# Substitution notes for a nanobody against the antitoxin VbhA domain-containing protein of *Suttonella indologenes*

Target, antitoxin VbhA domain-containing protein: MTASPITAKEKRIRLIAVNQVLNVIRGKGYEPSPAMRAAYDRYINGEIEWDMCKELVKKIAAKESQQNKSISGK

Starting nanobody, numbered sequentially along the chain as shown: DVQLVESGGGLVQAGGSLRLSCAASGFTFSKFVMYWGRQAPGKGREWVSGIDPSGGETAYASSVKGRFTISRDNAKNTLYLQMNNLKPEDTALYYCVKLDYGDDDDGKYYWFDAYWGQGTQVTVSS

In silico complex, binder last:
């Protein structure tokens, strides 16, 4: 059984916070991949918390950086 | 530089009240979601409450709902937590939290992170 969902108010607050961070990251020229956005969605929905979301996104970013070096980022 | 400085902690008897404050600087406070978190001795960090940029929408962990009230004063760049009907299990170091990003040393990729203040100690005696 999956964890119980958090309240709608908490989801909305998490969504706003994640979008604020993503806007800053995009302003630096970095576009999060679909895999990274999926991890953020898990945090927004209460499936994971801050530390786990950070760990997942760091691992995804490192993997995607290696793939871009190997086969061209297009 | 981002700074979050918590204050207002102390020793209080069960059933008592405290009001925590967090002075924020180094960013446009009124544009950001803010959180309170806490860490009890020997335990992991726990989310307590969150508030949207305007202060109009709030959310609480189930363990504190109905007892704690988060608020903010955007003119003073200050976040608040009113804690009522305190219990011994509320004993913890309380942190003001802003979500932010991290990067590698080379600036090649970015990730989701949290900025925690230094914390203010709340101790609830039975």
């Amino acid at each position: 059984m999956t964890a119980s969902p958090i309240t709608a108010k908490e989801k909305r607050i998490r969504l706003i916070a994640v979008n604020q961070v993503l806007n800053v990251i995009r302003g630096k020229g970095y576009e999060p991949s679909p895999a990274m956005r999926a991890a953020y969605d898990r945090y927004i929905n209460g499936e994971i918390e801050w530390d786990m979301c950070k760990e997942l996104v760091k691992k995804i970013a490192a993997k995607e950086s290696q793939q871009n070096k190997s086969i061209s980022g297009k | 530089d981002v700074q979050l400085v918590e204050s207002g902690g102390g020793l209080v008897q069960a059933g008592g009240s405290l009001r925590l404050s967090c002075a924020a600087s180094g960013f446009t406070f009124s544009k950001f979601v803010m959180y309170w978190g806490r860490q009890a001795p020997g335990k992991g960090r726990e989310w307590v409450s969150g508030i949207d940029p305007s202060g109009g929408e709030t959310a609480y962990a189930s363990s504190v709902k109905g007892r704690f009230t988060i608020s903010r004063d955007n003119a003073k760049n200050t976040l608040y937590l009113q804690m009522n009907n305190l219990k011994p299990e509320d004993t913890a170091l309380y942190y003001c939290v802003k979500l932010d990003y991290g990067d590698d040393d080379d600036g090649k990729y970015y990730w989701f992170d949290a900025y925690w203040g230094q914390g203010t100690q709340v101790t609830v005696s039975s």

Everything reported here, structures and binding outcomes alike, is computed; none of it is measured in an assay.

## Isoleucine 51 to asparagine, with aspartate 100 to glutamate

Ile51 lies in the second CDR loop of the binder and Asp100 in the third. Each has only marginal contact with the target, Ile51 with Ile13 and Asp100 with Val21. Swapping in both substitutions is predicted to leave the nanobody a weaker binder of the target, so the working design stays as it is. Asn51 and Glu100 remain as marginal as the residues they replace, but Tyr101 no longer packs against target Ile25, nor Tyr109 against target Tyr30. A polar asparagine near Ile13 may be unfavorable, though the pair leaves the two effects unseparated.

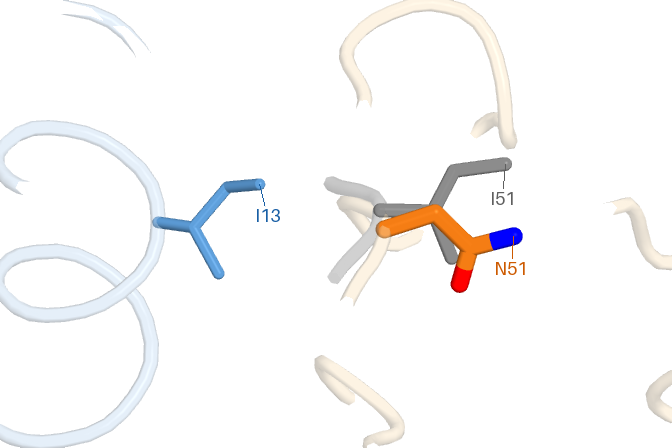
Close-up of isoleucine 51 to asparagine near target Ile13, with the old side chain in gray, the new one in orange and the target residue in blue. The close-ups each come from a single predicted structure, whose polar contacts are dashed; only those that persist from model to model count as bonds in the text.

## Leucine 99 to methionine

Leu99, in the third CDR loop, packs against Ala17 and Trp50 of the target. Probably, according to the prediction, methionine here leaves the binder holding the target less tightly, and leucine is retained. Met99 keeps Trp50 but loses Ala17. Around it, Tyr101 gives up Ile25, Tyr109 gives up Tyr30 and Phe112 gives up Trp50, while Lys108 gains contact with Tyr30. Methionine is as hydrophobic as this site requires, so the likelier problem is its different shape, which seems to suit the surroundings poorly while Phe112 is its neighbor.

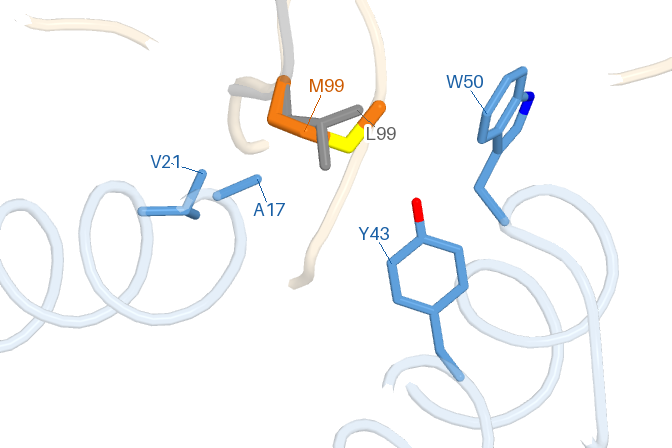
Close-up of leucine 99 to methionine, with target residues Ala17, Val21, Tyr43 and Trp50.

## Phenylalanine 32 to tyrosine

Phe32 belongs to the first CDR loop and only grazes target Gln20. The tyrosine 32 variant is predicted to bind the target about as tightly as the working design, which is left unchanged. Tyr32 has the same slight contact with Gln20. The substitution adds one hydroxyl to an aromatic ring, and at a position with so little contact that probably matters little.

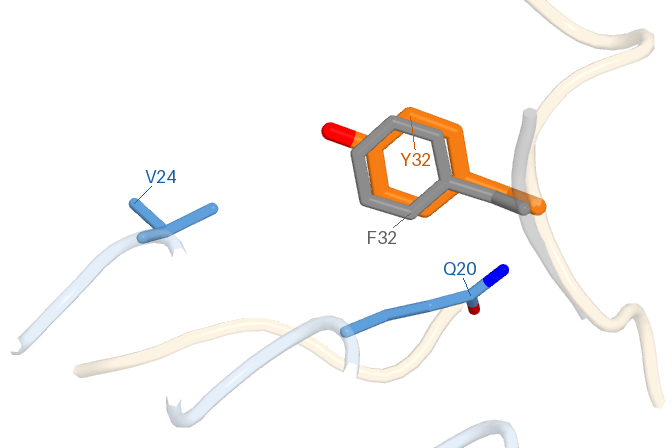
Close-up of phenylalanine 32 to tyrosine, with target residues Gln20 and Val24.

## Phenylalanine 32 to tyrosine, leucine 99 to methionine and phenylalanine 112 to leucine

This variant combines the two preceding substitutions with a third, also in the third CDR loop. Phe112 packs against a broad hydrophobic patch of the target: Val18, Val21, Tyr40, Tyr43, Trp50 and Cys53. With all three applied, binding is predicted to go up, and all three are carried forward.

Leu112 packs against Val18, Val21, Leu22, Tyr40 and Trp50, and its backbone hydrogen-bonds to Tyr40. Met99 now reaches Val21, Tyr43 and Trp50. In exchange, Tyr35 loses a hydrogen bond to Tyr43, and Trp116 loses its packing on Trp50. Since tyrosine 32 alone is predicted to be neutral and methionine 99 alone harmful, the gain probably depends on Leu112, perhaps through its pairing with Met99.

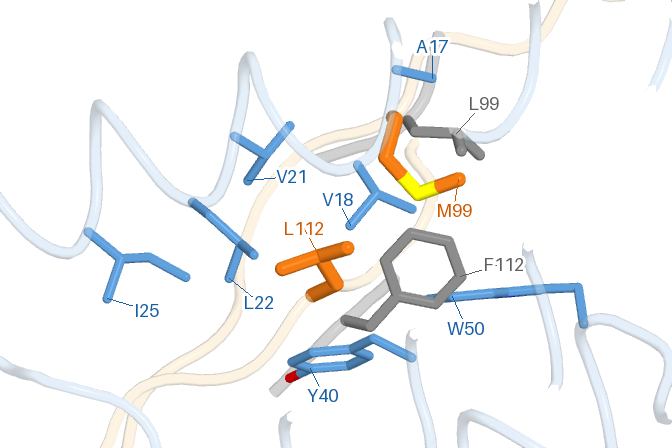
Close-up of phenylalanine 112 to leucine and leucine 99 to methionine, with target residues Ala17, Val18, Val21, Leu22, Ile25, Tyr40 and Trp50.

## Glutamate 57 to threonine

Glu57, in the second CDR loop, packs against Lys9 and Arg12 of the target and forms a salt bridge with Arg12. As a variant of the working design, threonine 57 is predicted to be an equally effective binder, and glutamate is kept. Thr57 still packs against Lys9 and adds Ile13, but the salt bridge is gone. A plausible reading is that the new hydrophobic contact offsets the lost charge pairing.

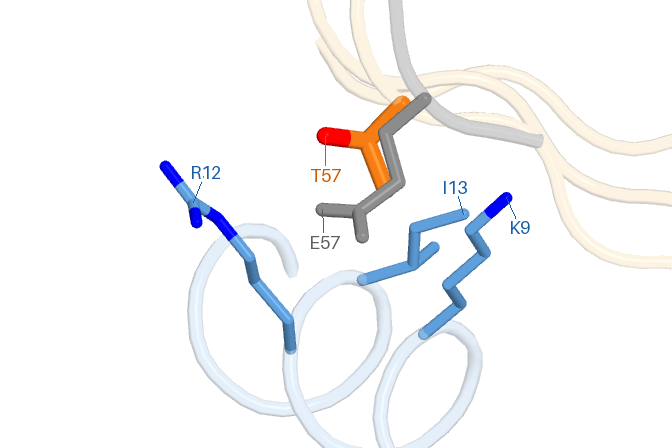
Close-up of glutamate 57 to threonine, with target residues Lys9, Arg12 and Ile13.

## Lysine 31 to tryptophan, tyrosine 109 to phenylalanine and tyrosine 110 to aspartate

Lys31, in the first CDR loop, hydrogen-bonds to Gln20 through its backbone. In the third, Tyr109 packs against Tyr30, Glu64 and Ser65 and hydrogen-bonds to Asn68, while Tyr110 packs against Ile25, Lys28 and Tyr30. The model suggests that the three substitutions leave affinity for the target far lower than before, and none is adopted.

Trp31 keeps the backbone bond. Phe109 shifts to Met36 and Ala61. Asp110 retains Ile25, forms a salt bridge with Lys28 and gains a backbone hydrogen bond to Tyr40. Elsewhere, Tyr35 loses Ala17 and Met99 loses Val21. The new charge pairing apparently does not make up for the lost tyrosine contacts, but the share of each substitution is unknown.

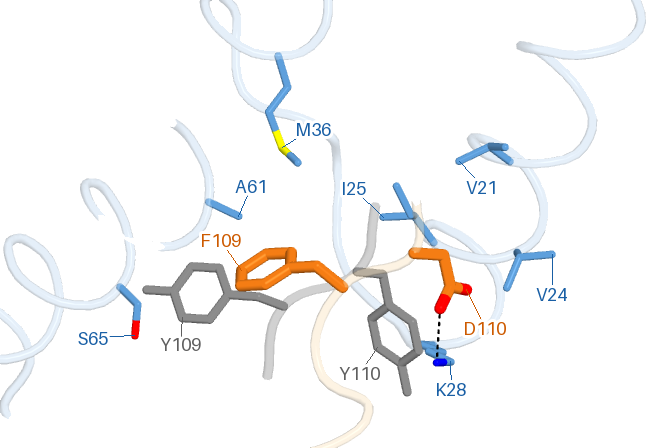
Close-up of tyrosine 109 to phenylalanine and tyrosine 110 to aspartate, with target residues Val21, Val24, Ile25, Lys28, Met36, Ala61 and Ser65.

## Aspartate 100 to serine

Asp100 still has only slight contact with target Val21. Swapping in serine is predicted to leave the nanobody an equally good binder of the target, and aspartate stays in the working design for now. Ser100 touches Val21 just as lightly, although neighboring Met99 loses its packing there. The negative charge at position 100 has no partner on the target, which may be why removing it costs little.

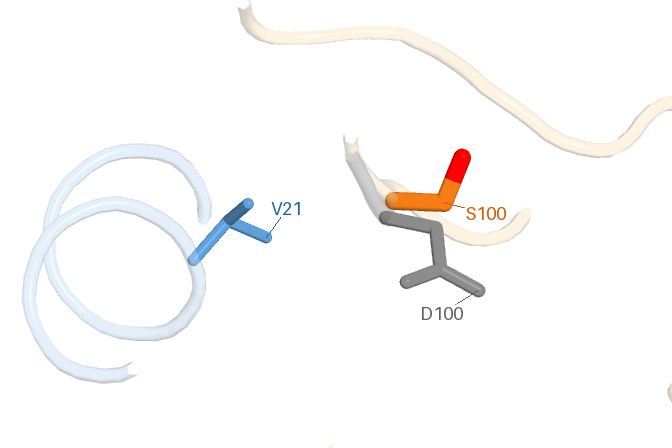
Close-up of aspartate 100 to serine, with target residue Val21.

## Valine 33 to isoleucine

Val33, in the first CDR loop, packs against Ile13, Ile16 and Ala17 of the target, and its backbone hydrogen-bonds to Gln20. Probably, by this prediction, isoleucine 33 leaves the binder holding the target far less tightly, and valine is retained. Ile33 packs against the same three residues, but the backbone bond disappears, Pro53 loses Ile16 and Met99 loses Val21. As the two side chains are equally greasy in character, the extra bulk of isoleucine is the likelier source of trouble.

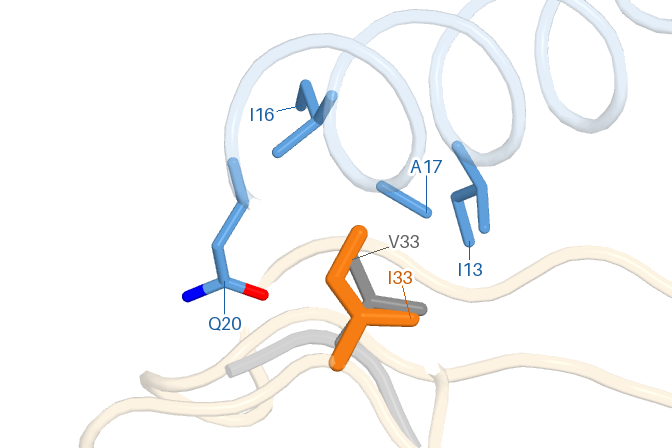
Close-up of valine 33 to isoleucine, with target residues Ile13, Ile16, Ala17 and Gln20.

## Leucine 112 to phenylalanine

This substitution restores the original residue at position 112 while Tyr32 and Met99 stay in place. Leu112 packs against Val18, Val21, Leu22, Tyr40 and Trp50, with a backbone hydrogen bond to Tyr40. The phenylalanine 112 variant is predicted to bind the target far less tightly than the working design, so leucine remains.

Phe112 gains Tyr43 but loses Leu22 and the backbone bond. Glu57 no longer packs against Arg12, nor Met99 against Val21. The smaller leucine seems to fit better alongside Met99, which supports a large role for it in the earlier triple substitution.

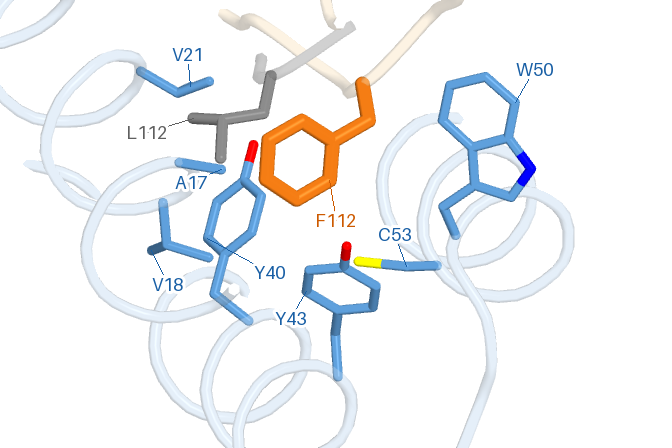
Close-up of leucine 112 to phenylalanine, with target residues Ala17, Val18, Val21, Tyr40, Tyr43, Trp50 and Cys53.

## Valine 33 to isoleucine, tyrosine 101 to arginine and tyrosine 110 to threonine

Val33 has the contacts described above. Tyr101 packs against Val21, Val24, Ile25 and Lys28 and hydrogen-bonds to Lys28; Tyr110 packs against Ile25, Lys28 and Tyr30. If all three substitutions are applied, binding is predicted to go down sharply, and the working design is unchanged.

Ile33 again loses the backbone bond to Gln20. Arg101 keeps only Val24 and sits close to the like charge of Lys28. Thr110 packs against Val21, Val24 and Ile25, with hydrogen bonds to Lys28 and, through its backbone, to Tyr40. Isoleucine 33 is already predicted to be very harmful alone; repulsion between Arg101 and Lys28 may add to the damage.

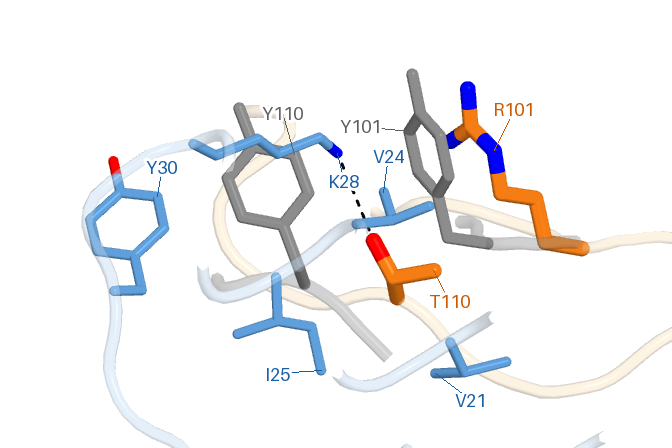
Close-up of tyrosine 110 to threonine and tyrosine 101 to arginine, with target residues Val21, Val24, Ile25, Lys28 and Tyr30.

## Alanine 114 to methionine

Ala114, near the end of the third CDR loop, packs against target Trp50. As a variant of the working design, methionine 114 is predicted to be a stronger binder of the target, and it is carried forward. Met114 still packs against Trp50, while Met99 gains Ala17 and Val18 and Tyr35 loses Ala17. A longer hydrophobic side chain can offer the tryptophan more surface than alanine does, which probably contributes.

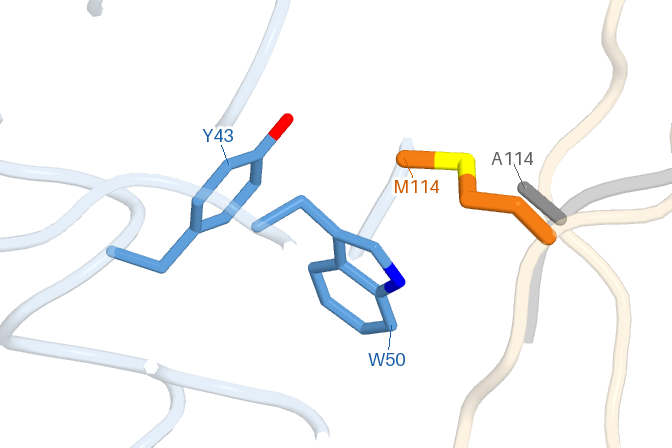
Close-up of alanine 114 to methionine, with target residues Tyr43 and Trp50.

## Glycine 50 to glutamine, with tyrosine 110 to glycine

Gly50, at the second CDR loop, has marginal contact with Ile13. Tyr110 packs against Ile25, Lys28 and Tyr30. The model suggests that the pair leaves affinity for the target lower than before, and neither substitution is kept. Gln50 packs against Glu10 and Ile13 and hydrogen-bonds to Glu10. Gly110 keeps none of the tyrosine's packing and has only a backbone hydrogen bond to Tyr40. The loss of the aromatic side chain probably outweighs what glutamine adds, though neither change is tested alone.

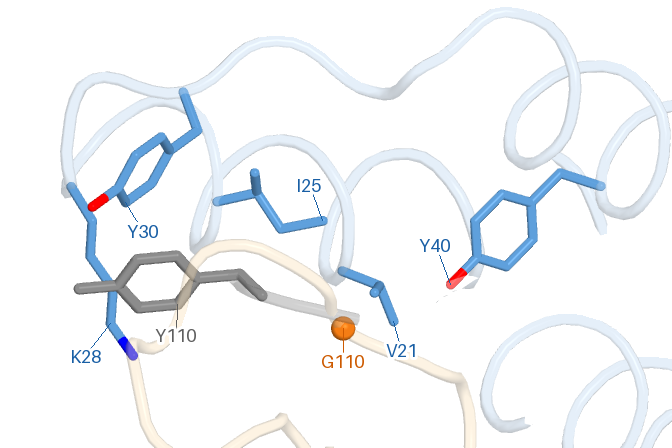
Close-up of tyrosine 110 to glycine, with target residues Val21, Ile25, Lys28, Tyr30 and Tyr40.

## Valine 33 to serine, tyrosine 110 to valine and leucine 112 to methionine

All three old residues pack against largely hydrophobic parts of the target: Val33 on Ile13, Ile16 and Ala17, Tyr110 on Ile25, Lys28 and Tyr30, and Leu112 on the patch from Val18 to Trp50. Swapping in the three replacements is predicted to leave the nanobody a far weaker binder of the target, and all are dropped.

Ser33 has only faint contact with Ile16 and Gln20. Val110 packs against Val21, Val24 and Ile25, and Met112 against Tyr40, Tyr43 and Cys53, losing Val18, Val21, Leu22 and Trp50. A small polar serine suits a hydrophobic patch poorly, but the blame cannot be divided among the three.

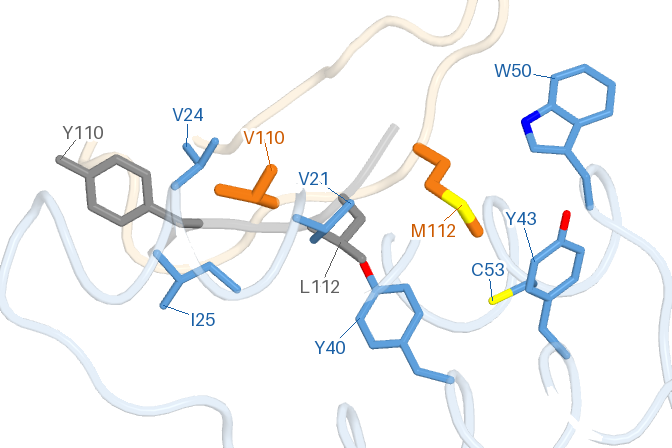
Close-up of leucine 112 to methionine and tyrosine 110 to valine, with target residues Val21, Val24, Ile25, Tyr40, Tyr43, Trp50 and Cys53.

## Tyrosine 35 to tryptophan, with aspartate 100 to serine

Tyr35, in the first CDR loop, now makes only slight contact with Ile13, Arg14, Ala17 and Tyr43. Asp100 lightly touches Val21. Probably, the prediction runs, this pair leaves the binder holding the target more tightly, and both substitutions are carried forward.

Trp35 packs against Ile13, Arg14 and Ala17 and hydrogen-bonds to Glu10. Binder Trp47 also gains a hydrogen bond to Glu10, while Val33 loses its backbone bond to Gln20. Ser100 is as marginal as before. Because serine 100 alone is predicted to be neutral in an earlier background, the larger aromatic surface of Trp35 is the likelier source of the gain.

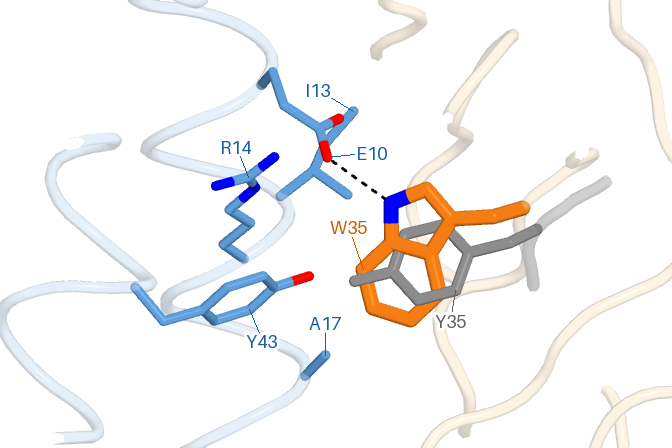
Close-up of tyrosine 35 to tryptophan, with target residues Glu10, Ile13, Arg14, Ala17 and Tyr43.

## Glutamate 57 to threonine, with lysine 108 to glycine

Glu57 packs against Lys9 and pairs with Arg12; Lys108, in the third CDR loop, only brushes Tyr30. This double variant is predicted to bind the target about as tightly as the working design, which is left alone. Thr57 packs against Lys9 and Ile13, and Gly108 still brushes Tyr30. Tyr109 gains Ala61 and a hydrogen bond to Glu64, whereas Trp35 and Trp47 lose their hydrogen bonds to Glu10. These gains and losses may simply balance.

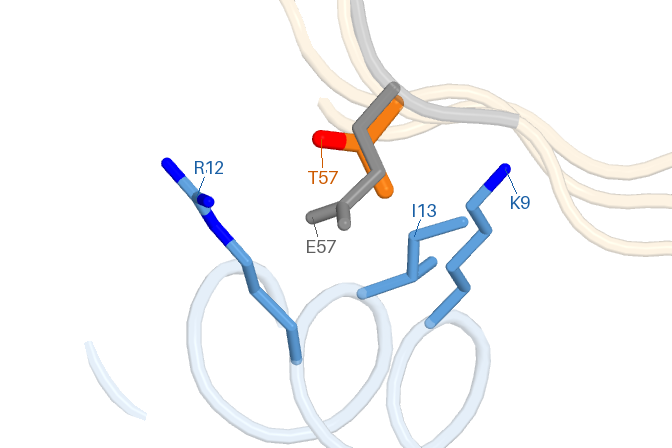
Close-up of glutamate 57 to threonine in the double variant, with target residues Lys9, Arg12 and Ile13.

## Glutamate 57 to threonine, beside tryptophan 35

Here the threonine is tried without the change at 108. Glu57 has the same packing on Lys9 and salt bridge with Arg12. If threonine is applied, binding is predicted to stay flat, and glutamate remains. Thr57 again exchanges the salt bridge for contact with Ile13, and Trp47 loses its hydrogen bond to Glu10. As before, a hydrophobic contact appears to stand in for the charge pair.

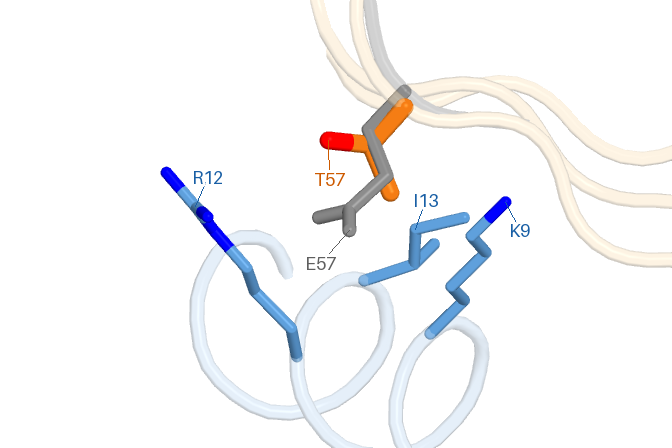
Close-up of glutamate 57 to threonine as a single substitution, with target residues Lys9, Arg12 and Ile13.

## Tyrosine 32 to histidine, with threonine 58 to glutamine

Tyr32 packs against target Gln20, and Thr58, in the second CDR loop, barely meets Lys9 and Ile13. As a variant of the working design, this pair is predicted to be an equally effective binder, and it is not adopted. His32 has a weaker contact with Gln20, and Gln58 is as peripheral as threonine. Both positions seem to lie where side-chain identity counts for little.

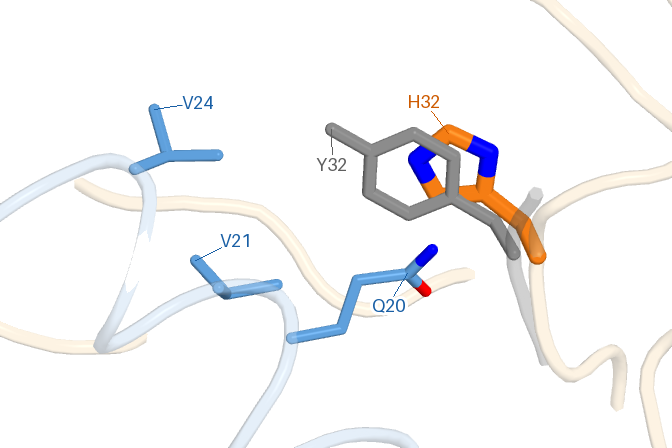
Close-up of tyrosine 32 to histidine, with target residues Gln20, Val21 and Val24.

## Glycine 50 to phenylalanine, tyrosine 109 to isoleucine and aspartate 113 to leucine

Gly50 has slight contact with Glu10 and Ile13. Tyr109 packs against Tyr30, Glu64 and Ser65, and Asp113 forms a salt bridge with Lys54. The model suggests that the three substitutions leave affinity for the target far lower than before, and none is kept. The predicted placement of this variant is too uncertain for its new contacts to be read. Leucine 113 cannot pair with the charge of Lys54, which may contribute, but the contacts offer no firm explanation.

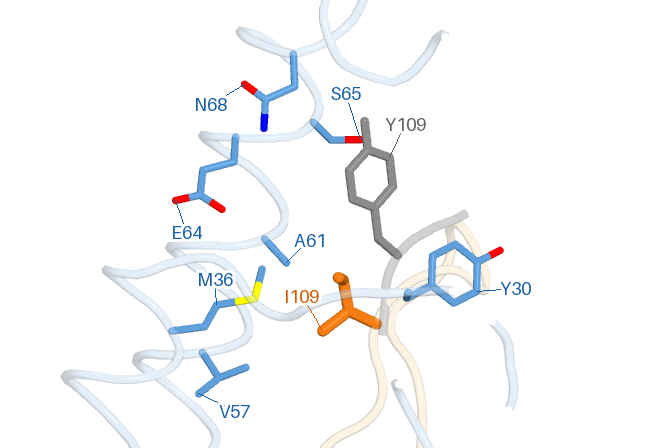
Close-up of tyrosine 109 to isoleucine, with target residues Tyr30, Met36, Val57, Ala61, Glu64, Ser65 and Asn68.

## Valine 33 to alanine, glutamate 57 to alanine and leucine 112 to isoleucine

Val33 packs against Ile13, Ile16 and Ala17, Glu57 against Lys9 with its salt bridge to Arg12, and Leu112 against the patch from Val18 to Trp50. Swapping in all three is predicted to leave the nanobody an equally good binder of the target, and the working design stands. Ala33 keeps only Ala17, and Ala57 only grazes Ile13. Ile112 retains every contact of the leucine, including the backbone bond to Tyr40. That preserved hydrophobic packing may help the variant hold level despite the trimming elsewhere.

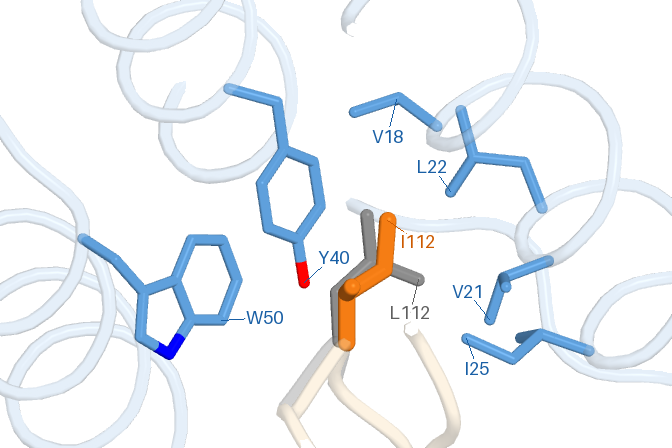
Close-up of leucine 112 to isoleucine, with target residues Val18, Val21, Leu22, Ile25, Tyr40 and Trp50.

## The final design

The best design overall is the one carrying Tyr32, Trp35, Met99, Ser100, Leu112 and Met114. It is predicted to be a far stronger binder than the starting nanobody.

Final nanobody: DVQLVESGGGLVQAGGSLRLSCAASGFTFSKYVMWWGRQAPGKGREWVSGIDPSGGETAYASSVKGRFTISRDNAKNTLYLQMNNLKPEDTALYYCVKMSYGDDDDGKYYWLDMYWGQGTQVTVSS

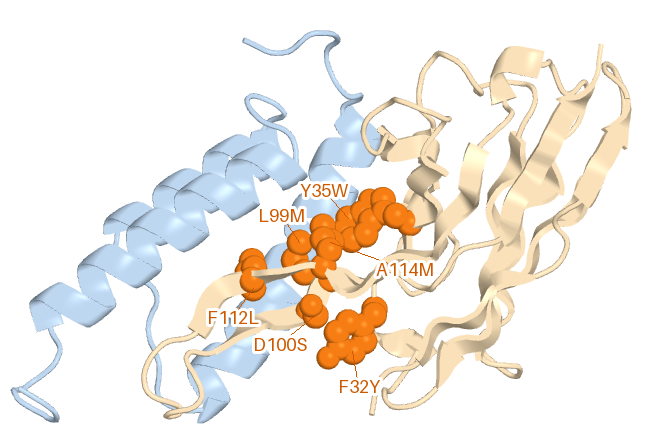
The whole final complex, with the target in pale blue, the binder in pale orange and the side chains that differ from the start as orange spheres.

## What this target wants from a binder

The predictions favor a hydrophobic core in the third CDR loop, set against the target's helices. Position 112 calls for a mid-sized aliphatic side chain: leucine serves well, isoleucine appears tolerated, and phenylalanine is strongly disfavored once Met99 is present. Methionine at 99 suits leucine at 112 but not the original phenylalanine. Methionine at 114 adds to the packing around Trp50.

In the first CDR loop, position 33 favors a compact hydrophobic residue. Valine works, alanine is tolerated in combination, and isoleucine is too much. At 35, a large aromatic is favored, with tryptophan reaching Ile13, Arg14, Ala17 and Glu10.

Tyrosines at 101, 109 and 110 cover Val24, Ile25, Lys28, Tyr30 and the Glu64 to Ser65 stretch. Every variant that replaces one of them is predicted to be weaker, but always alongside other changes, so keeping them is prudent rather than proven. The same caution applies to Asp113, opposite Lys54. A positive charge near Lys28 is best avoided.

Positions 32, 57 and 100 are more forgiving. Glutamate at 57 can pair with Arg12, yet threonine is predicted to do equally well, and serine can replace aspartate at 100. Such sites leave room for other design needs, while bulk at 33 or 112, or polarity at 33, puts the core at risk.